# Nanobody substitutions at the surface of a Virgibacillus glutaredoxin family protein

A phenylalanine, set in a loop with a glycine close by on either side, was the most distinctive residue of the site examined here. The target was a glutaredoxin family protein from Virgibacillus, possibly a single domain of it, and the binder was a nanobody (VHH). All structures and binding outcomes described here were predicted by computation, and none was measured.

Target sequence: MNERNVIVYVSDDCSQCDKLLAHLNTLNVNFQTKNVSENHEYMEQLQEKGVFGTPVTFVDDQMVLGLQKNKINRILSAGNQGSTFFSSEYGSY

Starting nanobody sequence: QVQLQESGGGLVQPGGSLRLSCAASGSISSIELSGWYRQPPGKQREWVATIYSDGNTFYADSVKGRFAISRDNAKNTVYLQMNDLKPEDTAVYYCNALINGRISWGQGTQVTVSS

Predicted starting complex, target first:
Amino acid sequence: MNERNVIVYVSDDCSQCDKLLAHLNTLNVNFQTKNVSENHEYMEQLQEKGVFGTPVTFVDDQMVLGLQKNKINRILSAGNQGSTFFSSEYGSY
Amino acid sequence: QVQLQESGGGLVQPGGSLRLSCAASGSISSIELSGWYRQPPGKQREWVATIYSDGNTFYADSVKGRFAISRDNAKNTVYLQMNDLKPEDTAVYYCNALINGRISWGQGTQVTVSS
Repeated sequence: MNERNVIVYVSDDCSQCDKLLAHLNTLNVNFQTKNVSENHEYMEQLQEKGVFGTPVTFVDDQMVLGLQKNKINRILSAGNQGSTFFSSEYGSY
Repeated sequence: QVQLQESGGGLVQPGGSLRLSCAASGSISSIELSGWYRQPPGKQREWVATIYSDGNTFYADSVKGRFAISRDNAKNTVYLQMNDLKPEDTAVYYCNALINGRISWGQGTQVTVSS
């Protein structure tokens, strides 16, 4: 079971993106970055999902719009649990 | 747990109008993002329109100027006003919403535009 797929869509000249990436680095989380300024296909992927703007963080099947550090923290804590290694009282993936 | 229910579909003549509704129920904190998608007969589902919690809207080129997405936060409901309908708008229309970090989908409502 591989539920800890973290992907962050970012763009050039995006201060919120920089802050988000810095936050993820402080959490010591492995993540993949997709820069929509460097590859137009990444912007098309977002637009097909109805998303217009960066940053956007995907943790498995969950989506976090913009710079929402607390929401990211909550999802990653639940994701650790969904990876069958968590210690939370709440257990659904 | 969040549930979405579409309504307002039906049979309409070309040039006509319909308004779709997408009502969210359950444990709803807020709808950060909601959208309408459609699946034409024999084709893959495609994006139609998006509305953000701040009211910003985005539309697929094929519906710009004819469709309008809106929301009523007090009712946890998102609307799609469809004007100047064309046969190629025939599809099952689905709504989705980003609520509590998860995307929920509705079951779909049929829109048929027939001359």

Residues were numbered sequentially along each chain, without an antibody numbering scheme. In the starting model, the nanobody's framework and CDR2 met the target loop around that phenylalanine, F52. CDR3 lay against the target strand running from Q62 to L65, while CDR1 reached target L65, Q68 and K71. Each variant was made from, and compared with, the best design so far, called the baseline.

## F58V

F58V, in CDR2, produced a large predicted loss. The nanobody's F58 had packed against target F52, and with valine the complex could not be modelled with confidence. A short, branched side chain probably could not replace the broad contact between aromatic rings.

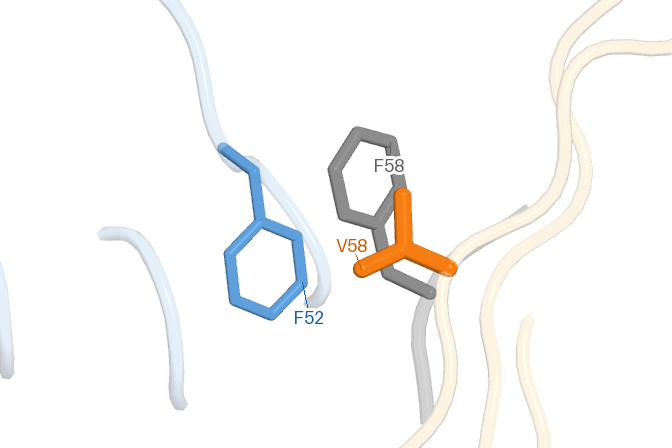
F58V is shown with target F52, with the old side chain in gray, the new one in orange and the target in blue, as in all close-ups. Each close-up shows one of several predicted models, with close polar atoms joined by dashes; only those that persist from model to model count as bonds in the text.

## T50G

The CDR2 substitution T50G was predicted to be very harmful. Nanobody T50 had rested against target G50 and hydrogen-bonded to its backbone, whereas the variant had no reliable binding arrangement. Glycine offers no hydroxyl and makes the chain more flexible, and either change may have contributed.

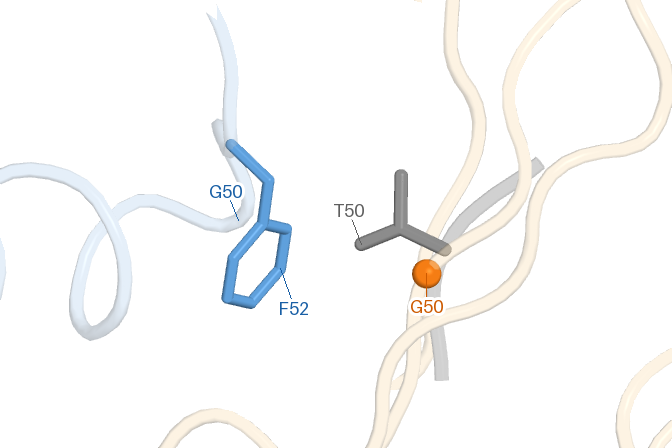
The nanobody substitution T50G is shown beside target G50 and F52.

## N100D

With N100D in CDR3, the nanobody was predicted to bind more tightly. The asparagine had only grazed target Q62, but the aspartate formed a salt bridge with R74 on a target helix. Adding a negative charge with almost no change in size appeared to engage a positive residue that had gone unused. This variant became the baseline.

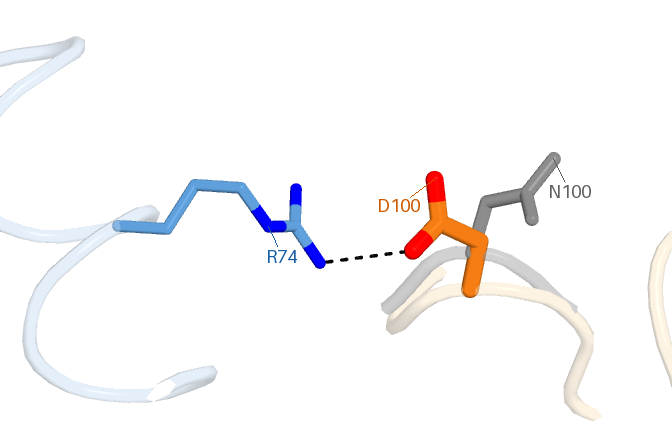
N100D is shown with target R74.

## F58Y/D100N

Combining F58Y with the reversion D100N gave a predicted loss. Nanobody Y58 still packed against target F52, but N100 gave up the salt bridge to R74 and returned to a marginal contact with Q62. The missing charge was the likelier cause, given the preceding result, although the effect of the tyrosine was not isolated.

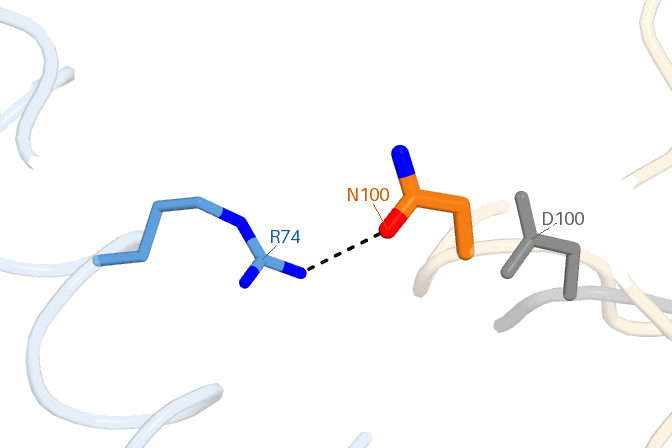
The D100N substitution is shown with target R74.

## Y52W

Y52W, in CDR2, was predicted to bind far more weakly. The nanobody's tyrosine had hydrogen-bonded to the backbone of target F52 while packing against target L65. No dependable complex emerged with tryptophan, whose larger ring system may have fitted poorly and cannot place a hydrogen-bonding group where the tyrosine hydroxyl sat.

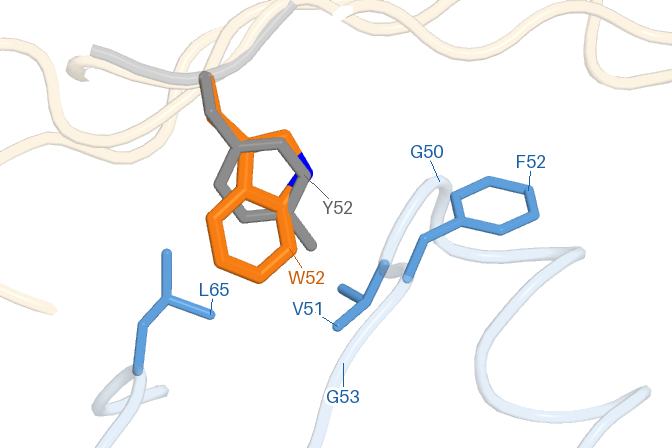
Y52W is laid onto the earlier design's pose, with target G50, V51, F52, G53 and L65.

## T50H/L98Y

A large predicted loss followed T50H/L98Y, which altered CDR2 and CDR3 together. In the baseline, nanobody T50 had bonded to the backbone of target G50, and L98 had lain against target M63 and L65. The variant could not be placed confidently on the target. Both replacements were bulkier, so crowding was plausible, but it could not be assigned to either position.

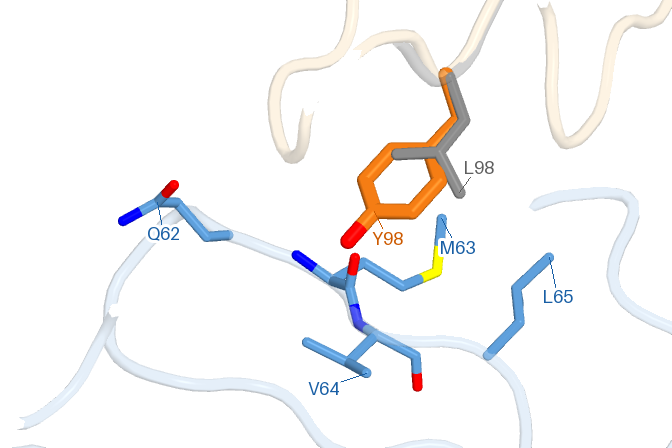
L98Y is laid onto the earlier design's pose, with target Q62, M63, V64 and L65.

## L33Q

The CDR1 substitution L33Q was predicted to be harmless, though it brought no gain. Leucine had packed against target L65, whereas glutamine hydrogen-bonded to the backbone of target K49. Elsewhere, the salt bridge between nanobody R102 and target D61 disappeared. The new polar contact may have roughly offset these losses, and the baseline kept its leucine.

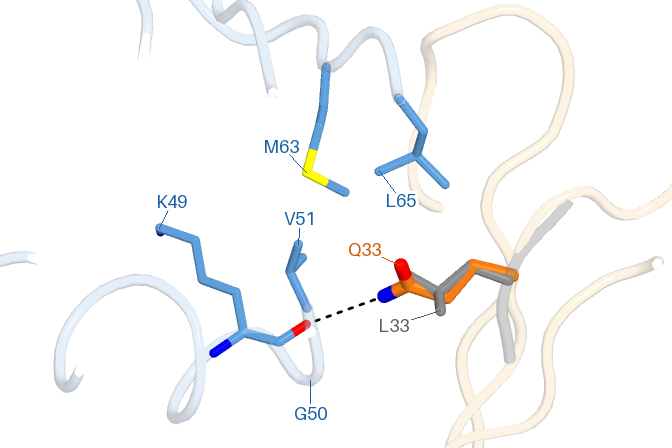
L33Q is shown with target K49, G50, V51, M63 and L65.

## Y52L

Y52L was predicted to be strongly harmful, and the variant lacked a trustworthy position on the target. Leucine preserved hydrophobic character but had no means of repeating the tyrosine's hydrogen bond to the backbone of target F52. A nonpolar side chain near target L65 was apparently insufficient.

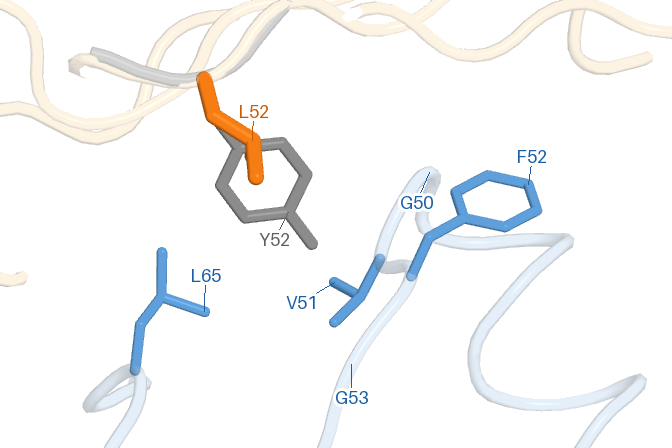
Y52L is laid onto the earlier design's pose, with target G50, V51, F52, G53 and L65.

## E32L/F58S

The variant E32L/F58S was predicted to bind much more weakly. In CDR1, E32 had made a hydrogen bond to target Q68 and a salt bridge with target K71, neither of which a leucine side chain can form. Serine at nanobody position 58 removed the ring that had met target F52. The modelled complex became uncertain, and the two contributions could not be separated.

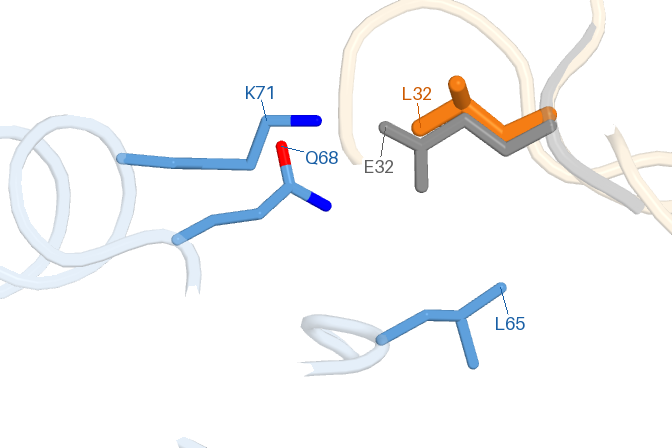
E32L is laid onto the earlier design's pose, with target L65, Q68 and K71.

## F58L

On its own, F58L caused a large predicted loss. Leucine is closer to phenylalanine in size than valine is, yet it too failed to yield a convincing complex. Since tyrosine had preserved the packing against target F52, this contact seemed to call for a flat aromatic ring more than for hydrophobicity alone.

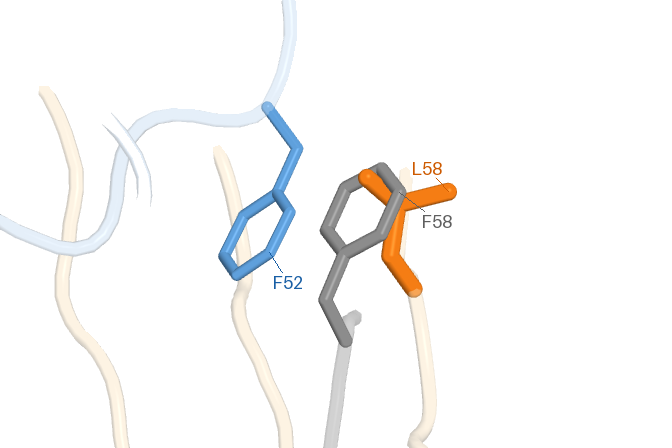
F58L is shown with target F52.

## L98N/D100S

Within CDR3, L98N/D100S was predicted to be highly harmful. Asparagine put a polar amide where leucine had contacted the nonpolar target residues M63 and L65, and serine removed the charge paired with target R74. No binding arrangement was well supported. The loss exceeded that of the earlier variant lacking D100, which hinted at a role for L98 without isolating it.

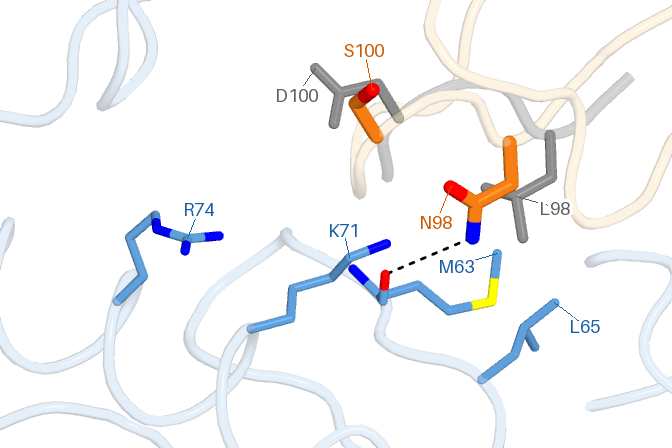
L98N and D100S are shown with target M63, L65, K71 and R74.

## L33Y

For L33Y, the predicted loss was large. The leucine had packed against target L65, and with tyrosine the nanobody had no reliable placement. Because glutamine had been tolerated here, polarity alone was an unlikely explanation. The bulky, rigid ring may have been too much for the space between the target's loop and strand.

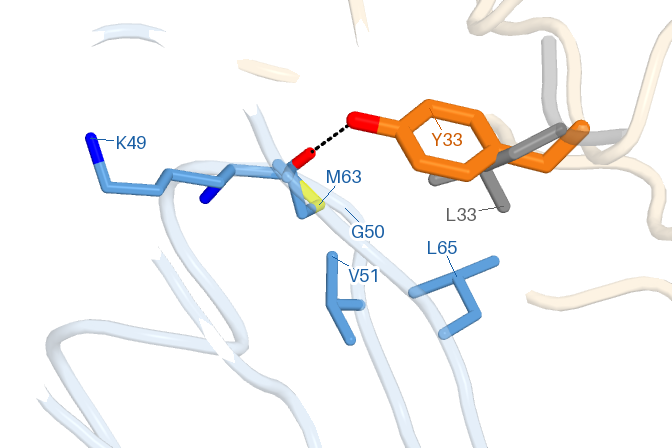
L33Y is shown with target K49, G50, V51, M63 and L65.

## Y52N

Y52N was predicted to bind more weakly, though the loss was smaller than with tryptophan or leucine. Asparagine made no persistent contact with the target, forfeiting both the hydrogen bond to the F52 backbone and the packing on L65. It was probably too short to reach them, but the contacts did not explain why it was the mildest of these replacements.

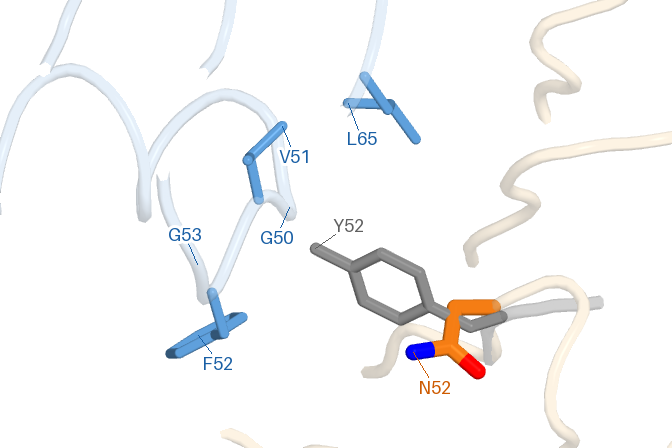
Y52N is shown with target G50, V51, F52, G53 and L65.

## E32T/T50L

Together, E32T and T50L led to a large predicted loss. Threonine lacked the length and charge with which nanobody E32 had engaged target Q68 and K71. Leucine at nanobody position 50 added bulk and removed the hydroxyl suited to the backbone of target G50. Either could have left the complex as poorly defined as it was.

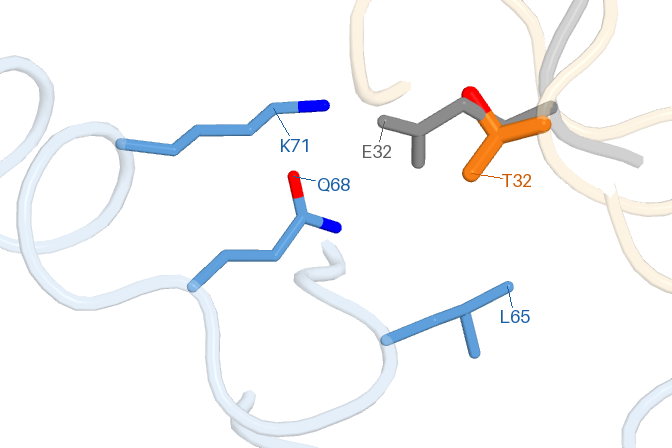
E32T is shown with target L65, Q68 and K71.

## L33R/F58L

The nanobody carrying L33R/F58L was predicted to bind far more weakly. The original residues had packed against target L65 and F52, respectively, and without them no credible complex was obtained. F58L had already done comparable predicted harm alone, so this variant revealed little about arginine at position 33.

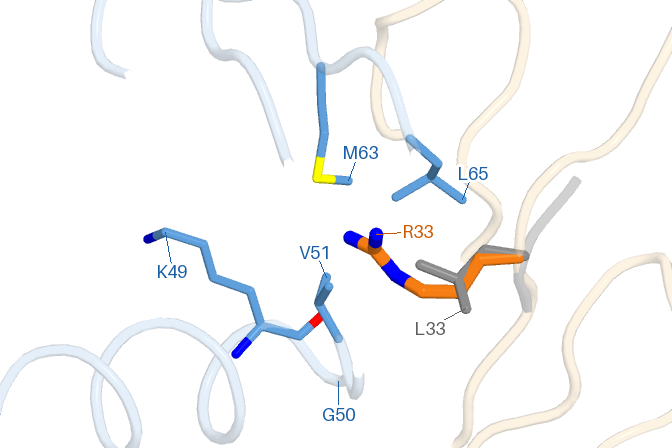
L33R is laid onto the earlier design's pose, with target K49, G50, V51, M63 and L65.

## G101A

G101A, in CDR3, gave a predicted gain. The glycine's main chain had hydrogen-bonded to that of target M63. Alanine kept this bond and added packing against target Q62. Its methyl group may also have steadied CDR3 against the target strand, since alanine allows fewer backbone conformations than glycine. The substitution joined N100D in the baseline.

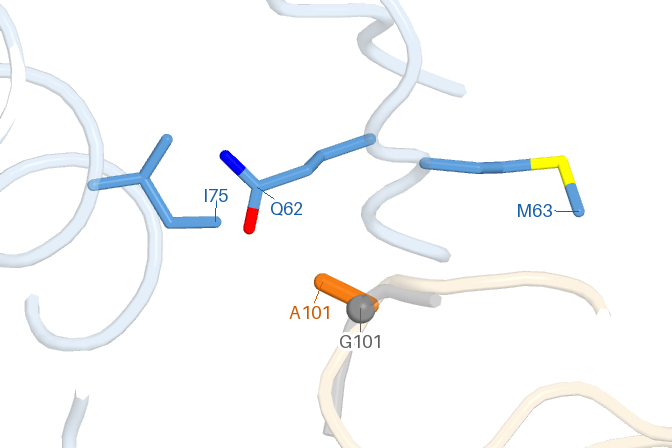
G101A is shown with target Q62, M63 and I75.

## I28V/T50S

The paired substitutions I28V/T50S were predicted to be helpful. Position 28, in CDR1, had no lasting target contact with either side chain. Nanobody S50 retained the hydrogen bond to the backbone of target G50 but lost threonine's packing there, and A101 no longer packed against target Q62. These contacts did not explain the gain, and neither substitution could be credited alone. The result did suggest that the methyl group at nanobody position 50 was dispensable when the hydroxyl remained. Both substitutions were carried forward.

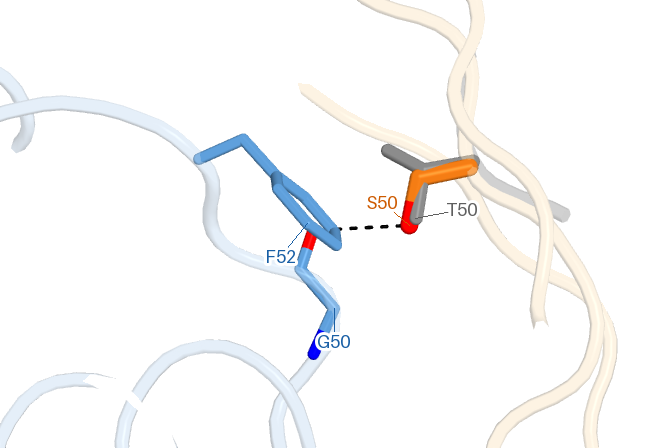
T50S is shown with target G50 and F52.

## The resulting design

The best design combined I28V, T50S, N100D and G101A. It was predicted to bind far more tightly than the starting nanobody, and its interface was modelled with confidence.

Final nanobody sequence: QVQLQESGGGLVQPGGSLRLSCAASGSVSSIELSGWYRQPPGKQREWVASIYSDGNTFYADSVKGRFAISRDNAKNTVYLQMNDLKPEDTAVYYCNALIDARISWGQGTQVTVSS

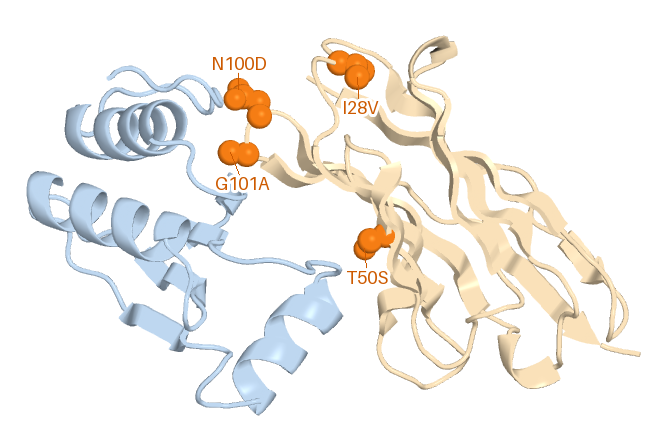
The whole final complex is shown with the target in pale blue, the nanobody in pale orange and the side chains that differ from the start as orange spheres.

## What the target asked of a binder

Around target F52, the predictions favored an aromatic ring at nanobody position 58, best supported as phenylalanine, and tyrosine at nanobody position 52 to join a backbone hydrogen bond with packing on target L65. A small hydroxyl-bearing residue at nanobody position 50 suited the backbone of target G50. In the framework, Y37 bonded to the backbone of target K49, and W47 covered target E48, G50 and F52, although neither was varied.

Along the target strand, the favored designs placed L98 against M63 and L65, with the unvaried I103 also on M63. Alanine was preferred to glycine at nanobody position 101, where the main chain bonded to target M63. Nanobody position 33 accepted leucine or glutamine. Complementary charges completed the interface, with nanobody D100 paired to target R74, E32 to K71, and R102 to D61. Of these, only D100 was tested in isolation.

The predictions argued against non-aromatic residues at nanobody position 58, replacement of Y52, glycine at position 50 and tyrosine at position 33. Bulky residues at position 50 and replacements of E32 or L98 also accompanied large predicted losses, though only alongside other substitutions. Overall, the models favored preserving the aromatic contacts and backbone hydrogen bonds while making small adjustments around them.